Design notes: a two-helix minibinder against an Actinomycetes cupin domain protein

The target is the (S)-ureidoglycine aminohydrolase cupin domain-containing protein from Actinomycetes; the sequence shown may be a single domain of it.

Target sequence: MNTTSIVAVRLDDVELRDDPIDPAWIREGAPVARSGQWATSADRTTTTHVWDCTAGRFDWHFGVDEIVHIVEGSVIVSSADSEPRTLRAGDAALFRAGTTALWEVPEYVRKHAVLRRHLSPAARFTQKVEDRLRRILGR

Starting binder sequence: SKKAIQEKYAALIEAAEDDYIEEGFAILGQGPVTEESERQAEELEEAYLRERKRLLMEWARAMQ

Modelled complex:
């Protein structure tokens, strides 16, 4: 695969496509979310994205560690063990895999995000097969 | 009925997972994992997750 040693973008140039929030996660409003992935690590365990979202309240269930940098607008975040706080442009947060955070977007937010998985795509496939076998065998 | 809708979408989601598993074996069962097979596995996984999300959204709408 032809991959240069430096991958660089202007975040404002990343093309965003519709990426609807799971309706079961939405508590209030009709938030419209979009995302664009712009880089992937060589082992494909780490991906980088730009995401934006309009006004709404929703529970985000984090399947992987997600490091967030707010680039525009604001969002109020809270969780079972964290008091509400507002993240604005220049703020960053880590959302740990396996946790849930309430996100409240007053008007609009745009973020850069780094998602980190501990397994490569092929290893995740193997894990999926093992999980299916456990369900079949009742384990 | 709501029971029929649940049974329909549960079956559709399971079928999507079956397709992912079958196609994944076709990609990864050919030999050692390579950069190309990792790329193909990622592409397949993304397609599966997109289809699963589409089905979940349809299920939610049907239950309204």
């Amino acid at each position: 695969m032809n991959t240069t040693s430096i991958v660089a973008v202007r975040l404002d140039d990343v093309e965003l496509r519709d990426d609807p929030i799971d309706p079961a996660w939405i508590r209030e409003g009709a938030p419209v979310a979009r995302s664009g992935q712009w880089a992937t690590s060589a082992d494909r365990t780490t991906t980088t994205h730009v995401w934006d979202c309009t006004a709404g309240r929703f529970d985000w269930h984090f399947g992987v560690d997600e490091i967030v940098h707010i680039v525009e607008g604001s969002v109020i975040v809270s969780s079972a063990d964290s008091e509400p706080r507002t993240l604005r442009a220049g703020d960053a947060a880590l959302f740990r895999a396996g946790t849930t955070a309430l996100w409240e977007v007053p008007e609009y937010v745009r973020k850069h995000a780094v998602l980190r998985r501990h397994l490569s795509p092929a290893a995740r496939f193997t894990q999926k097969v093992e999980d299916r076998l456990r369900r079949i065998l009742g384990r | 009925s709501k029971k029929a809708i649940q049974e329909k979408y549960a079956a559709l989601i399971e079928a999507a997972e079956d397709d992912y598993i079958e196609e994944g074996f076709a990609i990864l069962g050919q030999g050692p994992v390579t950069e190309e097979s990792e790329r193909q596995a990622e592409e397949l996984e993304e397609a599966y997750l997109r289809e699963r999300k589409r089905l979940l959204m349809e299920w939610a709408r049907a239950m309204q």

All structures and binding effects on this page are computed estimates, not measurements, and would need experiments to confirm them.

1. p.Tyr20Met, compared with the template (the best design so far, here the starting binder), is predicted to reduce affinity for the target by a large margin. Tyr20 sits on the binder's first helix, where its ring lies against target Phe125 and Lys128. With methionine there, the model no longer settles on a reliable placement of the binder, so no new contacts can be read. A likely reason is the loss of the aromatic ring beside Phe125, since methionine is apolar but has no ring to offer. The template is unchanged.

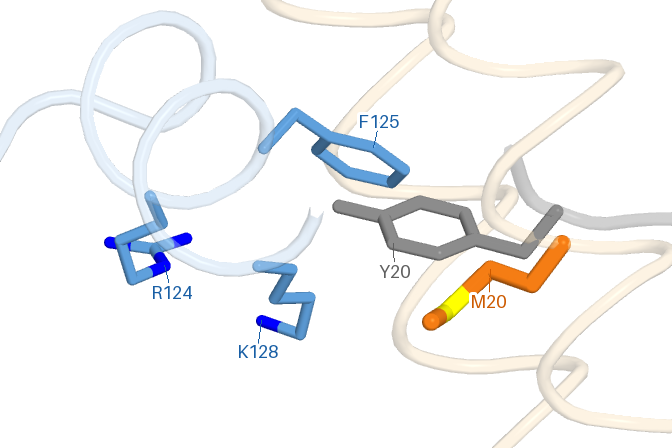
Close-up of p.Tyr20Met with target residues Arg124, Phe125 and Lys128; the old side chain is gray, the new one orange and the target's residues blue. In every panel, a dashed line is a polar contact in that particular model; the description keeps to bonds found in a majority of the models.

2. Mutant p.Glu14Lys with p.Glu38Lys, reference the template: predicted far worse. Glu14, on helix 1, has only a marginal contact with target Arg132. Glu38, at the start of helix 2, does more: its side chain hydrogen-bonds to the backbone of target Ala122, and it also bonds to Ser120 and rests on Ala122. The double mutant has no dependable modelled pose, so the fate of these contacts is unknown. Both mutations replace a negative charge with a positive one near a target surface rich in arginine and lysine, which probably hurts. The candidate does not show which of the two matters more. The template stays as it is.

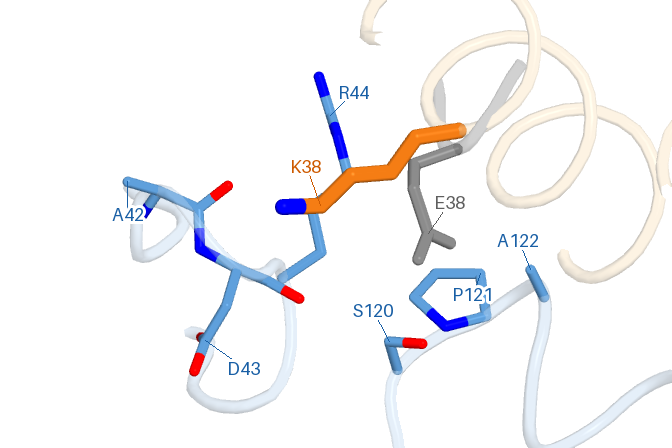
Close-up of p.Glu38Lys, with the variant laid onto the earlier design's pose, and target residues Ala42, Asp43, Arg44, Ser120, Pro121 and Ala122.

3. p.Lys53Thr and its consequence for complex formation with the target: a predicted loss. Lys53 is on helix 2, where it forms a salt bridge with target Asp19 and lies along Pro20. Threonine is shorter and uncharged, and it keeps no lasting contact with the target. The missing contacts may contribute to the drop, but this candidate alone does not prove that they cause it. Lys53 remains in the template.

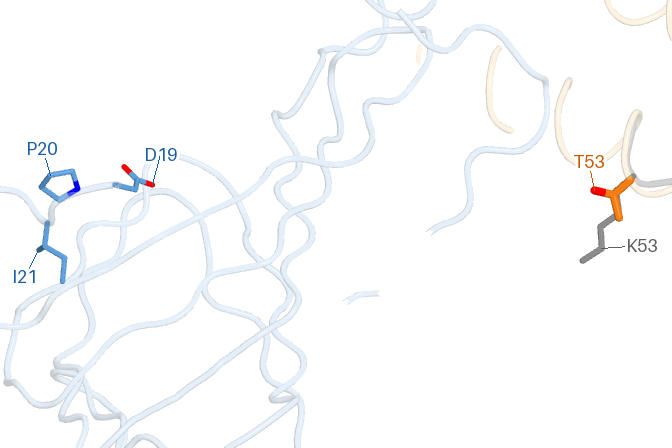
Close-up of p.Lys53Thr with target residues Asp19, Pro20 and Ile21.

4. Consequence of p.Glu22Ala combined with p.Ala41Met: binding is predicted to be about the same. Glu22, on helix 1, has no steady contact with the target before or after the change. Position 41, on helix 2, changes more visibly: alanine touches only target Pro121, while methionine reaches Pro121, Ala122 and Phe125. Elsewhere, binder Ile21 gives up its contact with Lys128. The longer apolar side chain thus covers more of the target without a predicted benefit in this pairing, and the contacts do not say why. Neither mutation is carried forward.

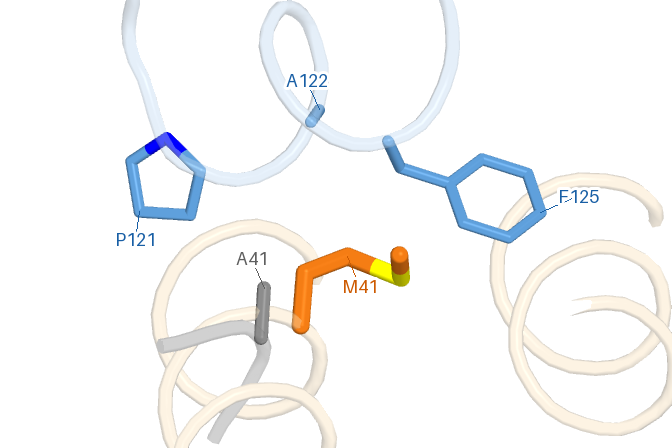
Close-up of p.Ala41Met with target residues Pro121, Ala122 and Phe125.

5. p.Lys53Asp, compared with the template, is predicted to roughly preserve affinity for the target. The lysine's salt bridge with target Asp19 and its contact with Pro20 both disappear, and aspartate makes no steady contact in their place. A negative charge near Asp19 might be expected to do harm, yet little changes. Threonine at this position loses the same contacts and is predicted to be worse, so the lost salt bridge cannot be the whole explanation, and the contacts do not separate the two variants. The template keeps Lys53.

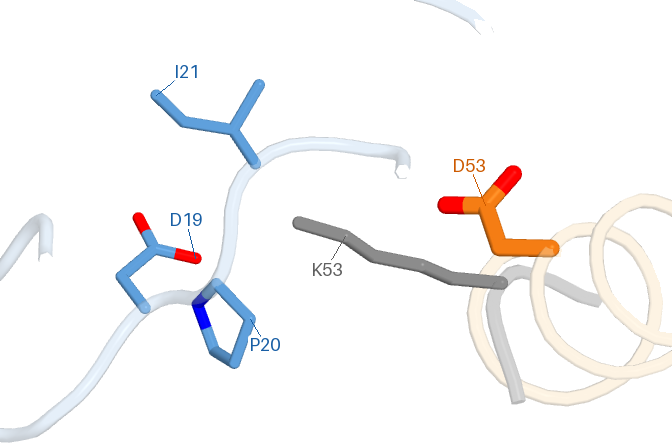
Close-up of p.Lys53Asp with target residues Asp19, Pro20 and Ile21.

6. Mutant p.Glu36Met with p.Ala60Trp, reference the template: predicted about equivalent. Both positions are on helix 2, and neither original residue has a steady contact with the target. Met36 still has none. Trp60 comes to rest against target Pro23, a plausible apolar pairing, but the added contact brings no clear predicted gain. As the mutations are made together, a small benefit from one could also be hidden by a cost from the other. Neither enters the template.

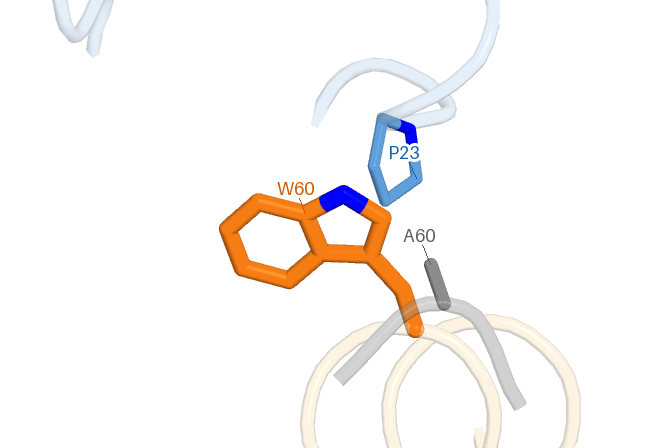
Close-up of p.Ala60Trp with target residue Pro23.

7. p.Ala60Phe and its consequence for complex formation with the target: no clear difference predicted. Like the alanine it replaces, Phe60 makes no steady contact with the target. An aromatic ring near the end of helix 2 is evidently not enough by itself to engage the target in the model, which fits the neutral prediction. Ala60 stays in the template.

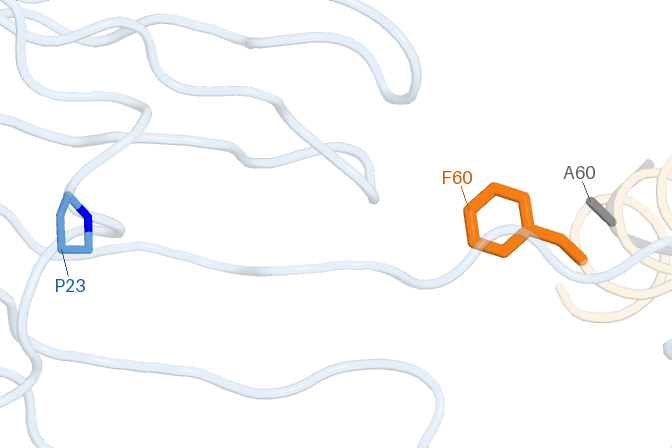
Close-up of p.Ala60Phe with target residue Pro23.

8. Consequence of p.Met57Arg: binding is predicted to be strengthened. Met57, on helix 2, rests against target Pro20. Arginine keeps that contact, and its side chain adds a hydrogen bond to the backbone of target Asp18. Neighbouring Ala60 also comes to lie against Pro20. Arginine probably suits this spot because its long chain can cover the proline while its polar end forms the hydrogen bond, a combination that methionine does not offer. The mutation stands alone here, so the predicted gain belongs to it. Arg57 becomes part of the template.

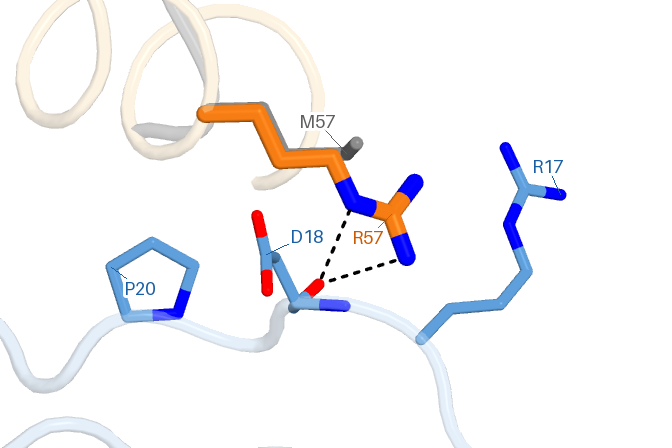
Close-up of p.Met57Arg, with the old binder laid onto the new pose, and target residues Arg17, Asp18 and Pro20.

9. p.Ala41Met together with p.Trp59Phe, compared with the template, is predicted to enhance affinity for the target. Both are on helix 2. Met41 extends the alanine's contact with target Pro121 to include Phe125. Phe59 keeps the tryptophan's contact with Pro23 and adds Pro20. On helix 1, Ala10 now touches Ala24, Ile13 touches Pro23, and Ile21 moves from Lys128 to Val129. Glu42 loses its salt bridge with Arg44. Wider apolar coverage may outweigh that loss, but the pair cannot be split: p.Ala41Met was predicted neutral alongside p.Glu22Ala in an earlier template, and p.Trp59Phe has not been tested alone. Both mutations are carried forward.

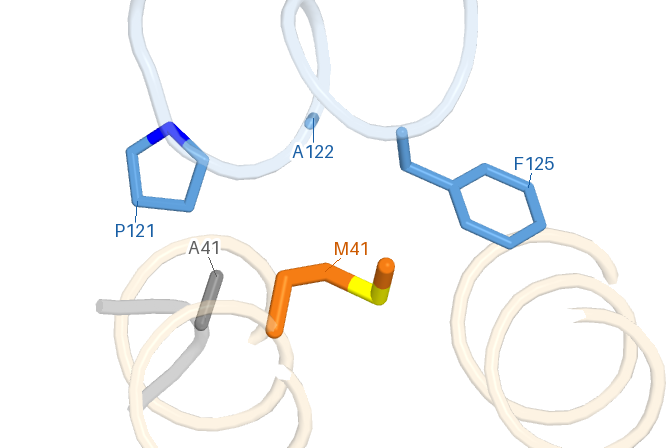
Close-up of p.Ala41Met with target residues Pro121, Ala122 and Phe125.

10. Mutant p.Glu45Tyr with p.Arg52Phe, reference the template: predicted far worse. Each original residue, on helix 2, holds a salt bridge: Glu45 with target Arg124, and Arg52 with target Asp22. Tyr45 still lies against Arg124 but cannot pair with its charge, and Phe52 keeps only a faint contact with Asp22. Glu42 picks up a salt bridge with Arg124, which does not rescue the candidate. Losing two charge pairs at once is the likely problem, though the share of each is unknown. The template is unchanged.

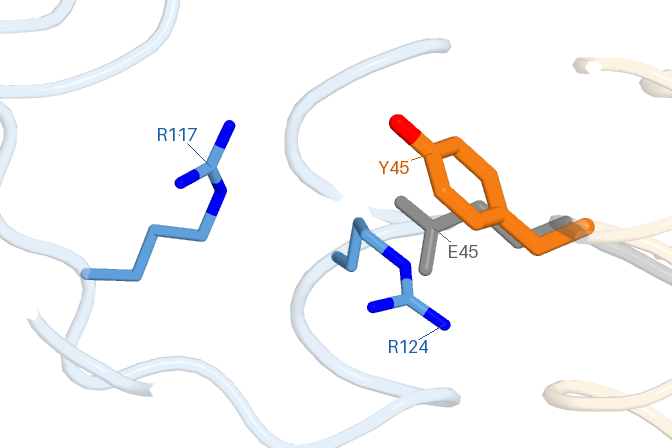
Close-up of p.Glu45Tyr with target residues Arg117 and Arg124.

11. p.Ala60Arg and its consequence for complex formation with the target: a predicted gain. Ala60 touches only target Pro20. Arginine retains that contact, reaches Asp18 and forms a salt bridge with it. Elsewhere, Glu14 gains a salt bridge with Arg132 and Glu38 settles against Ser120, while Arg52 keeps its salt bridge with Asp22 but loses some of its packing there. The opposite charge facing Asp18 is a plausible reason for the gain, and it fits the neutral predictions for tryptophan and phenylalanine, which carry no charge. Arg60 joins the template.

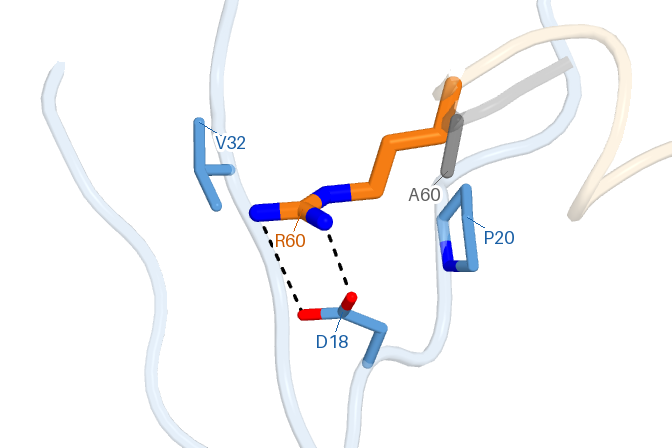
Close-up of p.Ala60Arg with target residues Asp18, Pro20 and Val32.

12. Consequence of p.Phe25Met: binding is predicted to be weakened. Phe25, on helix 1, lies against target Phe125 and Val129. Methionine keeps Phe125 but loses Val129. Met41 gains a contact with Ala122, while Glu38 no longer rests against Ser120. The aromatic ring probably fills this apolar patch better than the slimmer methionine chain. Phe25 stays in the template.

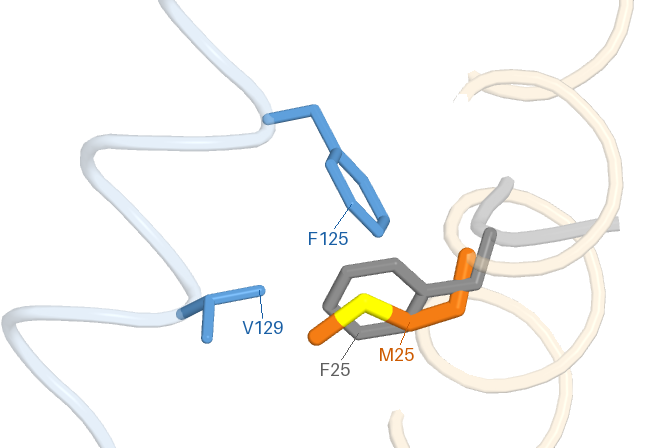
Close-up of p.Phe25Met with target residues Phe125 and Val129.

13. p.Glu45Arg, compared with the template, is predicted to reduce affinity for the target severely. Glu45 forms a salt bridge with target Arg124. Arginine would set a positive charge against another positive charge, and the model finds no trustworthy pose for the complex. Repulsion between like charges is the simplest inference. Glu45 is retained.

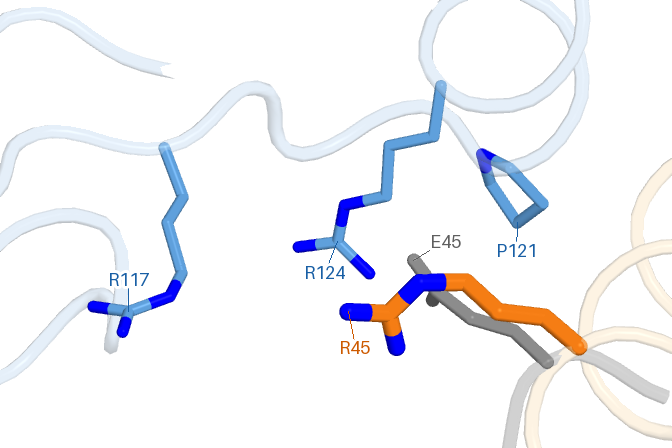
Close-up of p.Glu45Arg with target residues Arg117, Pro121 and Arg124.

14. Mutant p.Ile21Phe with p.Glu42Arg, reference the template: predicted far worse. On helix 1, Ile21 touches target Val129 and Arg132; phenylalanine keeps both and adds Phe125 and Lys128. On helix 2, residue 42 rests against Pro121 both as glutamate and as arginine. The only listed loss is Glu38's packing against Ser120. These contacts do not account for so large a drop, and the candidate cannot show which mutation is responsible. Neither is kept.

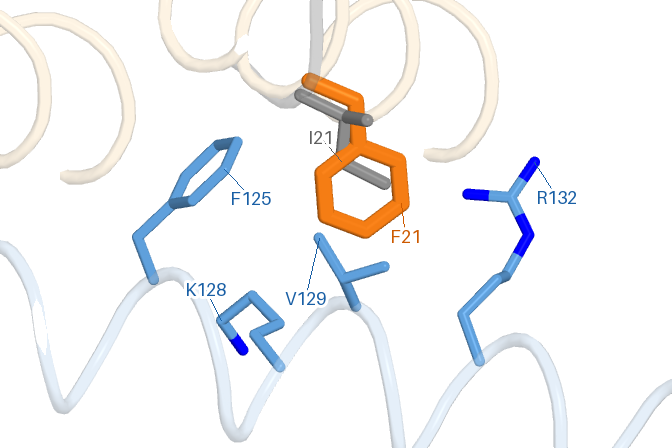
Close-up of p.Ile21Phe with target residues Phe125, Lys128, Val129 and Arg132.

15. p.Glu45Trp and its consequence for complex formation with the target: a large predicted loss. Tryptophan still lies against target Arg124, but the salt bridge is gone. Binder Tyr48 gains a hydrogen bond and packing with Lys128, and Glu17 gains packing with Arg132. Against this, Glu14 loses its salt bridge with Arg132 and Glu38 its contact with Ser120. The missing negative charge at position 45 is the likeliest cause, as a large ring does not replace it. The template keeps Glu45.

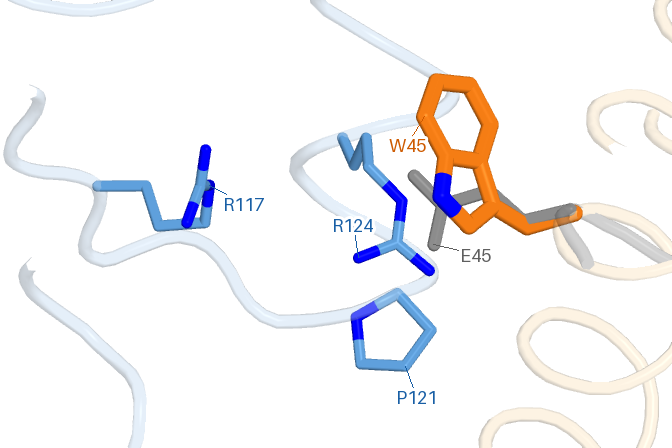
Close-up of p.Glu45Trp with target residues Arg117, Pro121 and Arg124.

16. Consequence of p.Glu45Asp: binding is predicted to be weakened, though less severely than with arginine or tryptophan here. Aspartate keeps the negative charge and the salt bridge with target Arg124. Glu38 loses its packing against Ser120. Aspartate is one carbon shorter than glutamate, so it may hold Arg124 less favourably, but the contacts give only a partial explanation. Glu45 remains in the template.

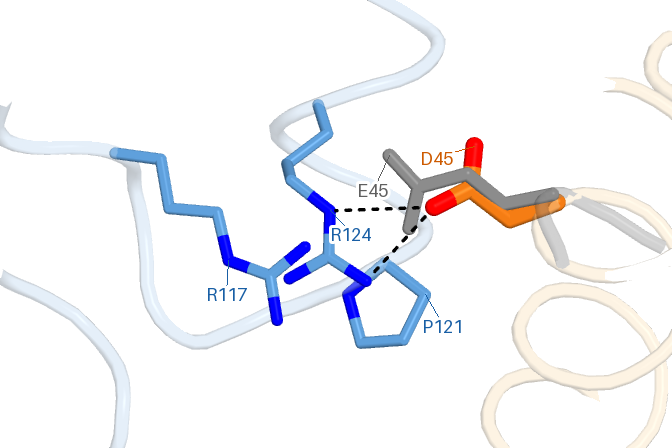
Close-up of p.Glu45Asp with target residues Arg117, Pro121 and Arg124.

17. p.Phe25Met together with p.Glu42Arg, compared with the template, is predicted to leave affinity for the target about the same. Met25 again keeps target Phe125 and loses Val129, while Arg42 rests against Pro121 as Glu42 does. Because p.Phe25Met alone is predicted to be worse, p.Glu42Arg may offset its cost, but the contacts show no mechanism and p.Glu42Arg has not been tested alone. Neither mutation is adopted.

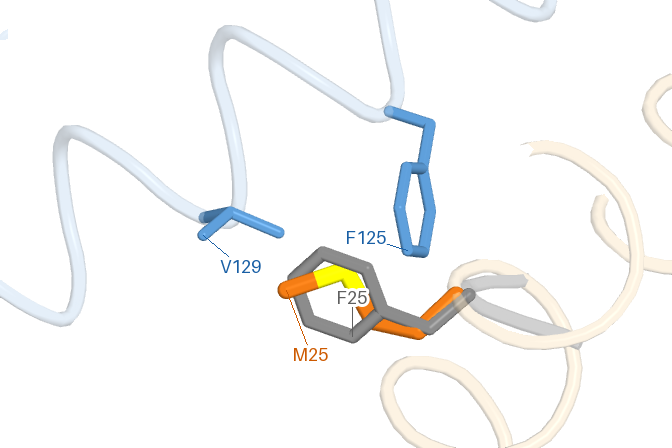
Close-up of p.Phe25Met with target residues Phe125 and Val129.

The overall best is therefore the template from candidate 11, which carries p.Ala41Met, p.Met57Arg, p.Trp59Phe and p.Ala60Arg. It is predicted to bind far better than the starting binder.

Final binder sequence: SKKAIQEKYAALIEAAEDDYIEEGFAILGQGPVTEESERQMEELEEAYLRERKRLLREFRRAMQ

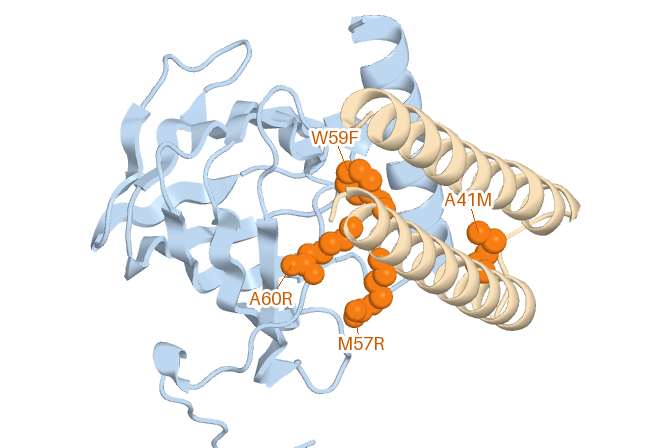
The whole final complex, with the target pale blue, the binder pale orange and the side chains that differ from the start shown as orange spheres.

What this target wants from a binder

The predictions favor a binder that matches charge at the edges of the interface and keeps apolar bulk in its middle. The target's helix carrying Arg124, Lys128, Arg132 and Arg135 calls for acidic side chains. Position 45 is the clearest case: glutamate is favored, aspartate is a weaker substitute, and arginine or an aromatic residue is best avoided. Glu17 and Asp18 also form salt bridges with this helix in the final model, but they are untested. Lysines at 14 and 38 together are predicted to be very harmful, so keeping both glutamates is the safer choice.

Around target Phe125 and Val129, the predictions favor aromatic rings at 20 and 25 over methionine, although the cost at 25 disappears when Arg42 is also present. Methionine at 41 with phenylalanine at 59 is favored as a pair; their separate contributions are unresolved.

Near target Asp18 and Pro20, arginine is favored at 57 and 60, where a long chain can meet the proline and a positive charge suits the aspartate. Arg60 shows this directly in the final model, whereas Arg57 has no steady contact listed there, so its role in the finished design is less certain. Large uncharged rings at 60 add nothing clear. Position 53 gives no simple rule, since threonine is predicted to be worse and aspartate about equal. More contacts do not guarantee a better prediction; charge and fit need checking as well.